# Replacements in an antibody Fv directed at a transposase

The antibody covers a patch of the transposase made up of a helix, the loop that follows it and parts of neighbouring strands. This surface mixes charged side chains with exposed nonpolar ones.

Target sequence: MLRFANDLRVYLYREPVDFRCGINTLAVLVEESMRLDPLAGAVYAFRNRKCDRIKLLLYERTGFWLLLRRLEEDRFVWPRRDEDVIELTTQQLHWLLDGIDIDALRRHPARHYEHAG

Starting design: VH: EVQLVQSGAEVKKPGASVKVSCKASGYTFTSYTMHWVRQAPGQGLEWIGGIYALFDYTKYRQKFQGRVTMTADTSTSTVYMELSSLRSEDTAVYYCARQGLGADPYYRPRFFDVWGQGTLVTVSS VL: DVQVTQSPSSLSASVGDRVTITCRSSQSLQPKPGLYDLSWYLHKPGKAPQLLIYEASNRASGVPDRFSGSGSGTDFTLTISSLQPEDFATYYCMQRWHYPLTFGQGTKVEIK

Backbone model:
């Protein structure tokens, strides 16, 4: 089961990307289009046009990881926001990877404040 | 200490090429983008292009496209800028400049925090 | 190309004066709320340019407190609260949010 640390920064690129792109092309996209540091250890998420594949780019110590996930029957539900770069929590990333519409969950957040100890 | 040390002044004839070097020290060379900026006599600052050495990625201002080549040697932490088909209008001081890091460690706004001392290139007949 | 236009092109002021230089961009420089990709440089003849302000308002390391930057969207300001003799120089703003990178035309500050 793929799990990310709770304090990991996650940035999602809204527009589709040509999935023939490898690590270097995606890292350049992070630097130039997202205005983020591809070496900072955040996770950068990209989708193809069909939205049945996701790529996750992560720099860790001395190298990049590039993770590809393909849904066999469904499509990822990409956030429908105006920003080109969307920051997600680790939990939101896990929901996205499971095909959940994270914008639908965001529309109904109910919070009850409890006294913190 | 972060330093950028450039090669010495050059005198060239029209139609020749020039290759200016910029040697970096005091930081992780491949973690930063390097840029070239020039100032012709009596003029302001003009961006020429930049190189991201780790990815061997270059971006040039359109007016220099086809005449400029930027390369990096990671083993010597040195960036080179070669400008060909020189004209008298290319007479300028050429600076290398390192792109700095912003206040947010994950966000990379772009500004030049360290500059080389400059290299005068004179193009005259 | 995105134009960044400085005003004034030159000025004369006395030591101790408050000096204000403006930079106007033809397009917004705001990649996200509260962040502006606009920087200010000081350039003296025979020396390398020196960064003063990055991200519109952050003072670079070693830059005196009298230098401050402000602004949003398309309109940005460099302020020198009490001009010193060493502040005689040409000042440039630069934007990097849009390609190509562009500098303002410069503002020459002359000490009376």
């Amino acid at each position: 089961m793929l799990r990310f640390a709770n304090d990991l920064r996650v940035y999602l690129y809204r527009e589709p990307v040509d999935f023939r792109c490898g690590i270097n092309t995606l890292a350049v996209l992070v630097e130039e289009s997202m205005r983020l540091d591809p070496l900072a250890g955040a996770v950068y998420a990209f989708r193809n046009r069909k939205c049945d594949r996701i790529k996750l780019l992560l720099y860790e110590r001395t190298g990049f990881w590039l993770l590809l996930r393909r849904l066999e029957e469904d499509r990822f539900v990409w956030p429908r926001r105006d920003e080109d770069v969307i920051e997600l929590t680790t939990q939101q990333l896990h929901w996205l990877l499971d095909g959940i519409d994270i914008d639908a969950l965001r529309r109904h957040p109910a919070r009850h404040y409890e006294h913190a100890g | 200490e972060v330093q950028l040390v450039q090669s010495g002044a050059e005198v060239k004839k029209p139609g020749a090429s020039v290759k200016v070097s910029c040697k970096a020290s005091g930081y992780t060379f491949t973690s930063y983008t390097m840029h070239w900026v020039r100032q012709a006599p009596g003029q302001g600052l003009e961006w020429i292009g930049g190189i991201y050495a780790l990815f061997d990625y270059t971006k040039y201002r359109q007016k220099f496209q086809g005449r400029v080549t930027m390369t990096a040697d990671t083993s010597t932490s040195t960036v080179y800028m070669e400008l060909s088909s020189l004209r008298s209008e290319d007479t300028a001081v050429y600076y290398c400049a390192r792109q700095g890091l912003g206040a947010d460690p994950y966000y990379r706004p772009r500004f030049f925090d360290v500059w080389g001392q400059g290299t005068l290139v004179t193009v005259s007949s | 190309d995105v134009q960044v236009t400085q005003s004034p092109s030159s000025l004369s002021a006395s030591v101790g004066d408050r000096v204000t230089i403006t930079c106007r961009s033809s397009q917004s420089l705001q990649p996200k709320p509260g962040l502006y990709d606009l920087s200010w440089y000081l350039h003296k003849p025979g020396k390398a340019p020196q960064l003063l302000i990055y991200e519109a308002s952050n003072r670079a390391s070693g830059v005196p407190d009298r230098f401050s930057g402000s602004g949003s969207g398309t309109d940005f300001t460099l302020t020198i609260s009490s001009l010193q003799p060493e502040d005689f120089a040409t000042y440039y703003c630069m934007q990097r949010w849009h390609y190509p990178l562009t500098f303002g035309q410069g503002t020459k500050v002359e000490i009376k």

Binder residues carry the prefix H: for the heavy chain or L: for the light chain, and unprefixed residues belong to the target. Numbering runs sequentially along each chain rather than following an antibody scheme. All structures and changes in binding come from computational prediction, not from laboratory measurement. Each mutant is made from, and compared with, the working design, meaning the best design up to that point.

## R to I at position H:108

H:R108, in CDR-H3, forms salt bridges with E31 and D37, lies against L36 and shares a backbone hydrogen bond with R35. Replacement with isoleucine is predicted to diminish binding. The mutant cannot be placed reliably on the target, so its contacts are unknown, but the loss of a positive charge between acidic residues is a plausible cause.

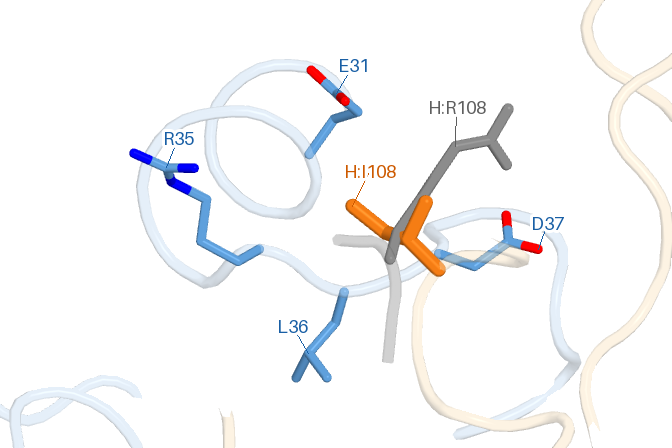
R to I at position H:108, with the old side chain in gray, the new one in orange and target residues E31, R35, L36 and D37 in blue. Here and below, any dashes link polar atoms that lie close in one sampled model; a bond that most other predictions lack is treated as absent in the text.

## R to Q at position H:108

Glutamine replaces the same arginine, the partner of E31 and D37. The modelled interaction gets weaker. Again the position of the binder is uncertain. Since both a nonpolar and a neutral polar residue fall short, the site probably depends on the charge or reach of arginine.

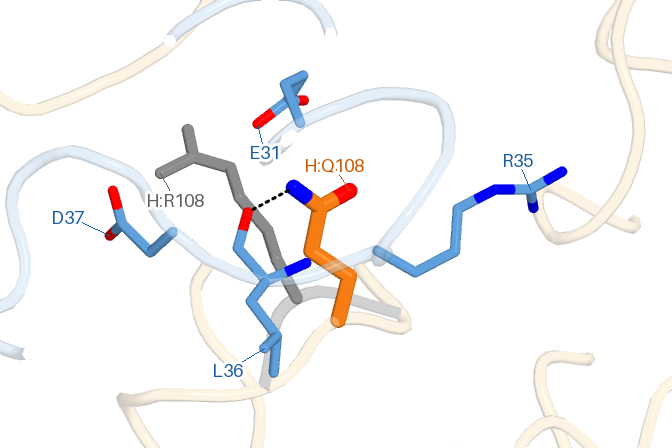
R to Q at position H:108, beside E31, R35, L36 and D37.

## D to Q at position H:104 and Y to I at position H:106

Within CDR-H3, H:D104 has no persistent target contact, while H:Y106 rests on R9, Y11, A40 and A42 and shares a backbone hydrogen bond with D37. The pair of replacements is predicted to be tolerated, without a gain, and is not kept. H:I106 retains R9, Y11 and the backbone bond, exchanging A40 and A42 for L36. Elsewhere, H:R110 loses its salt bridge with E32. A ring appears dispensable at H:106, at least in this combination.

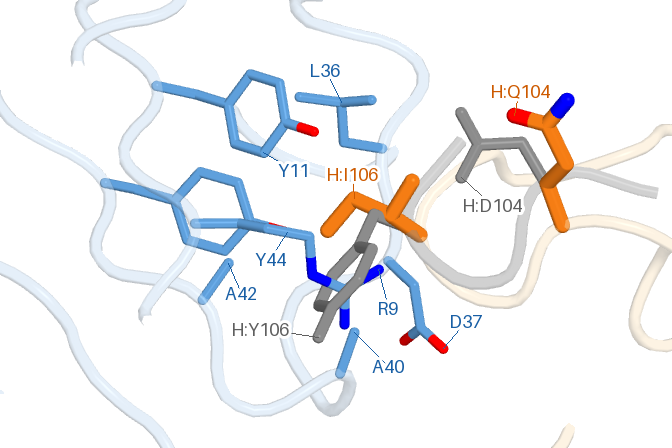
Y to I at position H:106 and D to Q at position H:104, with R9, Y11, L36, D37, A40 and A42.

## P to Q at position H:109

H:P109 lies between the interface arginines H:R108 and H:R110 but does not itself engage the target. With glutamine here, predicted binding is about the same, and the proline stays. H:Q109 finds no partner either. The H:Q99 hydrogen bond to E31 and the H:R110 salt bridge with E32 both disappear, suggesting that neither is essential.

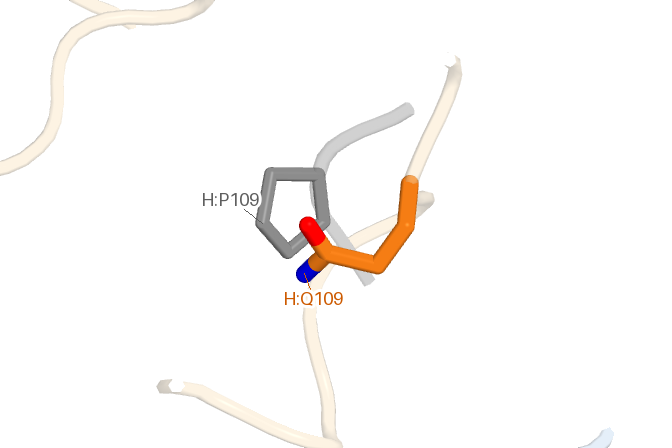
P to Q at position H:109, with the old binder superposed on the new pose and no target residue near enough to draw.

## S to R at position H:31

H:S31, in CDR-H1, makes no lasting contact with the target. Arginine in its place is predicted to boost binding greatly, and this mutant becomes the working design. H:R31 forms a salt bridge with D37 and lies against L39. Its length likely lets it bring a positive charge to an acidic loop residue that serine cannot reach.

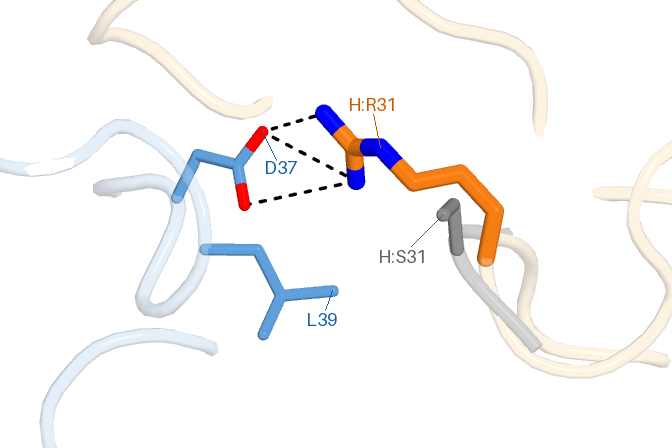
S to R at position H:31, with D37 and L39.

## R to G at position H:31

Glycine removes the side chain that now contacts D37 and L39. The modelled interaction gets much weaker, so the arginine stays. H:G31 only grazes L39, and L:D37 loses its salt bridge with R35. New hydrogen bonds from H:T33 to E31 and from L:W97 to R35 evidently do not compensate. As with serine, a small residue seems unable to span the gap to D37.

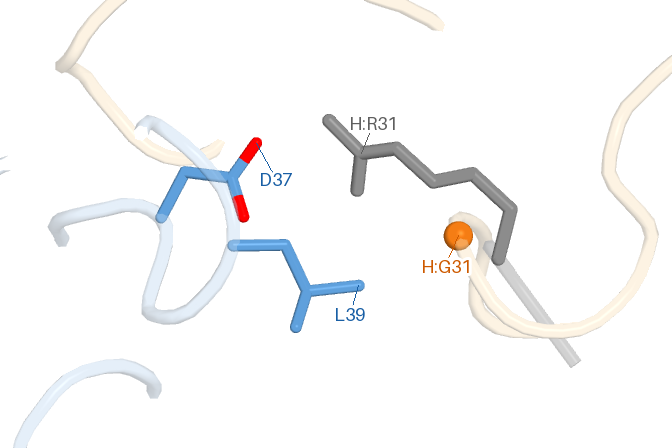
R to G at position H:31, with D37 and L39.

## F to A at position H:55

In the working design, H:F55 of CDR-H2 sits among N24, A27, V28, P38 and F64. Trimming it to alanine is predicted to be severely damaging. H:A55 touches only N24, probably leaving uncovered the largely hydrophobic surface that the ring buries.

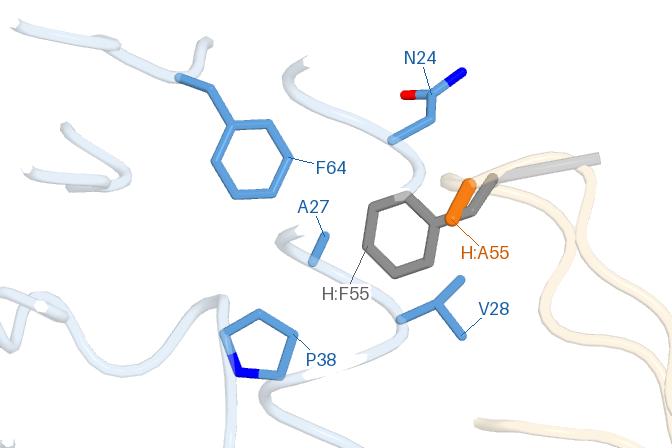
F to A at position H:55, among N24, A27, V28, P38 and F64.

## P to Y at position L:31

L:P31, in CDR-L1, just brushes R35. Tyrosine leaves predicted binding essentially unchanged and is not adopted. L:Y31 makes no consistent target contact. L:W97 gains a backbone hydrogen bond with R35, while H:R110 loses its packing against R35 and its bond to the E32 backbone. The position appears peripheral.

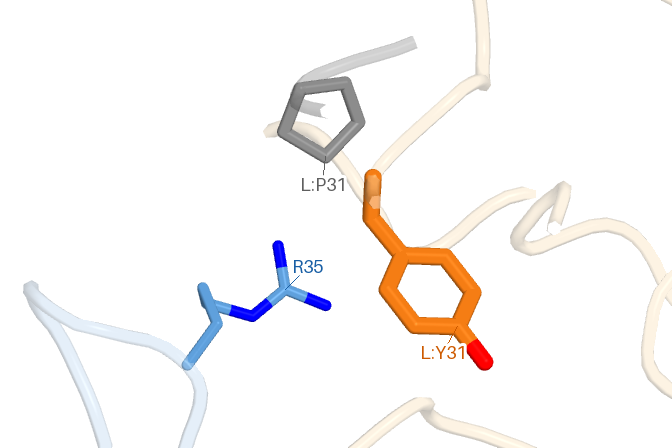
P to Y at position L:31, near R35.

## Y to R at position H:52 and W to Q at position L:97

H:Y52 of CDR-H2 leans on E31, and L:W97 of CDR-L3 on R35. With both replaced, the modelled interaction gets much stronger, and the pair enters the working design. H:R52 still lies against E31 and adds a salt bridge to it, whereas L:Q97 has no stable partner. H:F55 now touches E31, although H:Y106 loses Y11 and H:R108 its salt bridge with D37. The new charge pair is a likely contributor, but neither replacement is tested alone.

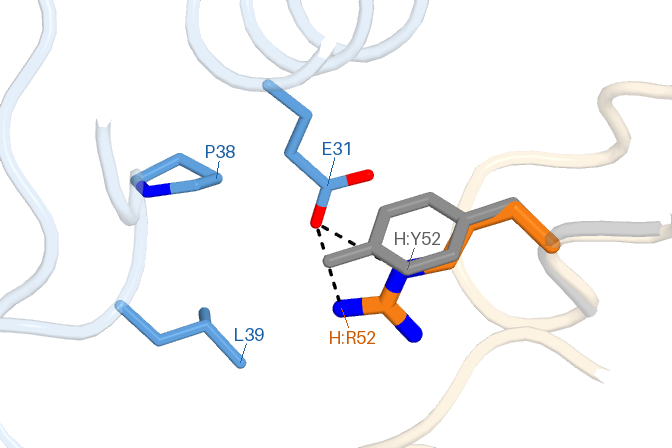
Y to R at position H:52, with E31, P38 and L39.

## R to S at position H:31 and Y to R at position H:106

H:R31 engages D37 and L39, while H:Y106 covers R9, A40 and A42 and bonds to the D37 backbone. Together these replacements are predicted to diminish binding. H:S31 loses hold of the target, and H:R106 merely skims Y11, R35, L36 and D37, although H:R108 regains its salt bridge with D37. The earlier results at H:31 suggest that serine could explain the decline, so the effect of H:R106 remains unclear.

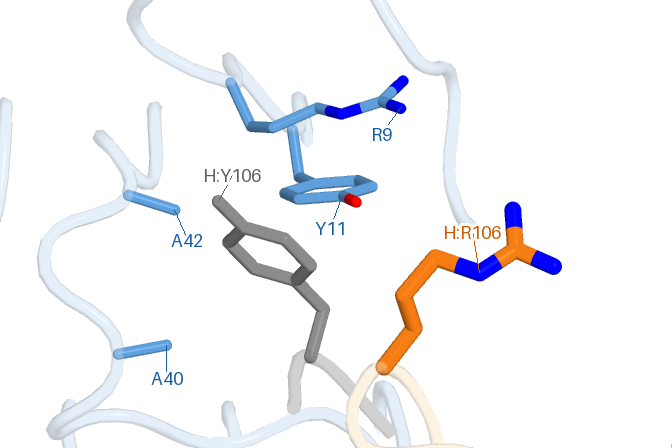
Y to R at position H:106, with R9, Y11, A40 and A42.

## R to K at position H:52 and Y to F at position H:106

H:R52 pairs with E31, and H:Y106 contacts R9, A40, A42 and the D37 backbone. Exchanging them for lysine and phenylalanine is predicted to be damaging. H:K52 keeps the salt bridge, and H:F106 gives up only A42. Nearby, H:R108 switches its salt bridge from E31 to D37, and H:F55 loses E31. Either this rearrangement or the missing tyrosine hydroxyl could be responsible, and the contacts do not settle which.

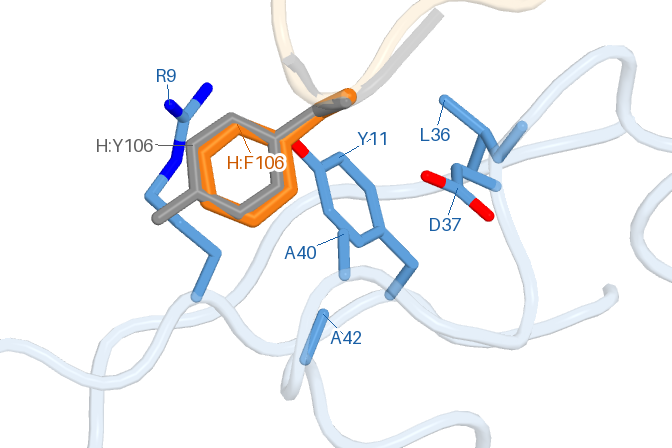
Y to F at position H:106, with R9, Y11, L36, D37, A40 and A42.

## L to A at position H:54 and F to L at position H:55

H:L54 rests on L39, while H:F55 contacts N24, A27, V28, E31, P38 and F64 and has a backbone hydrogen bond with N24. Predicted binding falls sharply in this mutant. H:A54 scarcely reaches L39, and H:L55 keeps only A27, V28 and F64. Reduced nonpolar coverage probably outweighs the gains elsewhere, which include a salt bridge from H:R52 to D37, though each replacement's share is unknown.

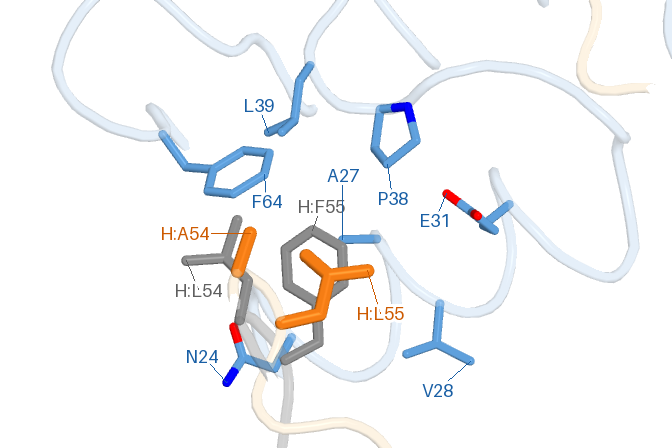
L to A at position H:54 and F to L at position H:55, with N24, A27, V28, E31, P38, L39 and F64.

## F to N at position H:55

Asparagine replaces the ring that lies across the target helix, P38 and F64. The modelled interaction gets far weaker. H:N55 touches only N24, and H:R108 loses a backbone hydrogen bond with R35. Added contacts, including H:L54 against F64, do not make up the difference. Like alanine, this smaller, polar residue seems unable to fill the hydrophobic site.

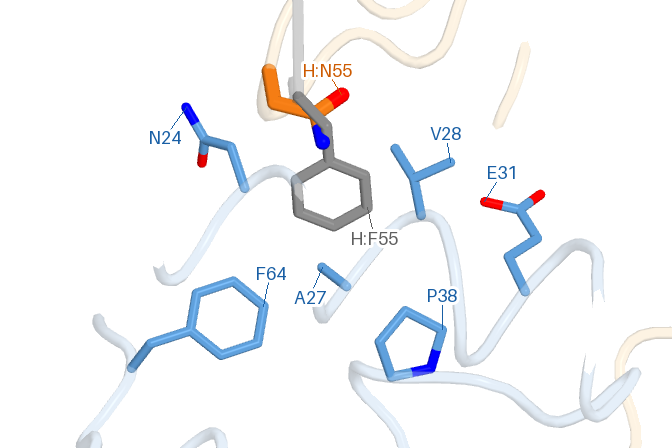
F to N at position H:55, among N24, A27, V28, E31, P38 and F64.

## T to Y at position H:33

H:T33, in CDR-H1, makes only glancing contact with E31. Tyrosine is predicted to be tolerated but brings no advantage, so threonine remains. H:Y33 lies against E31 and E32 and hydrogen bonds to both, and H:R108 recovers its salt bridge with D37. The added contacts leave the lack of improvement unexplained.

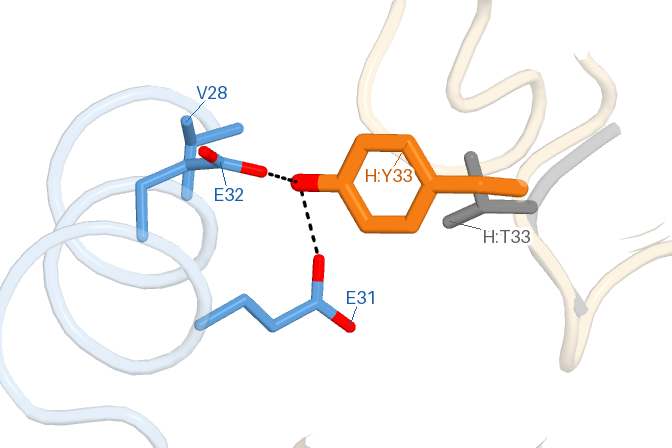
T to Y at position H:33, with V28, E31 and E32.

## R to G at position L:96 and Q to M at position L:97

Neither L:R96 nor L:Q97, both in CDR-L3, contacts the target consistently. The double replacement is predicted to be advantageous and is carried forward. L:G96 and L:M97 each touch R35 only lightly, and H:R108 no longer packs against it. These contacts do not account for the gain. Removing a positive charge near R35 may ease repulsion, or the loop may settle differently, but the two replacements are not separated.

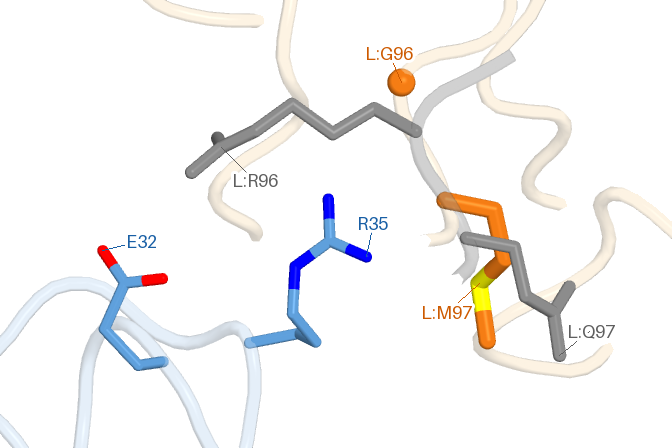
R to G at position L:96 and Q to M at position L:97, with E32 and R35.

## The final design

The best design overall differs from the start by S to R at position H:31, Y to R at position H:52, R to G at position L:96 and W to M at position L:97. Its modelled interaction is much stronger than that of the starting design, and its interface is predicted with confidence.

Final design: VH: EVQLVQSGAEVKKPGASVKVSCKASGYTFTRYTMHWVRQAPGQGLEWIGGIRALFDYTKYRQKFQGRVTMTADTSTSTVYMELSSLRSEDTAVYYCARQGLGADPYYRPRFFDVWGQGTLVTVSS VL: DVQVTQSPSSLSASVGDRVTITCRSSQSLQPKPGLYDLSWYLHKPGKAPQLLIYEASNRASGVPDRFSGSGSGTDFTLTISSLQPEDFATYYCMQGMHYPLTFGQGTKVEIK

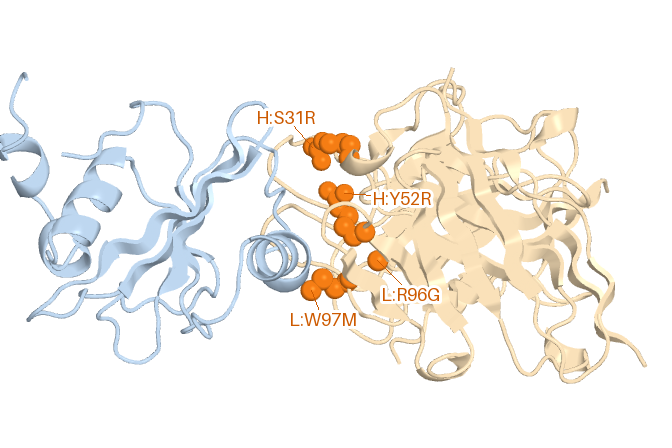
The whole final complex, with the target in pale blue, the binder in pale orange and side chains that differ from the start as orange spheres.

## What this target wants from a binder

The predictions favor long, positively charged side chains facing E31 and D37. Single replacements support arginine at H:31 and H:108, while the support at H:52 comes from paired ones. They also favor a large hydrophobic ring at H:55, where phenylalanine covers A27, V28, P38 and F64, with H:L54 alongside on L39.

H:106 accepts tyrosine or, in one combination, isoleucine, both of which keep the backbone bond with D37. Near R35, glycine and methionine at L:96 and L:97 are preferred as a pair over arginine and glutamine. The replacements tried at H:33, H:109 and L:31 change predicted binding little, even when they add hydrogen bonds. The predictions argue chiefly against uncharged residues at H:108, short ones at H:31 and small or polar ones at H:55.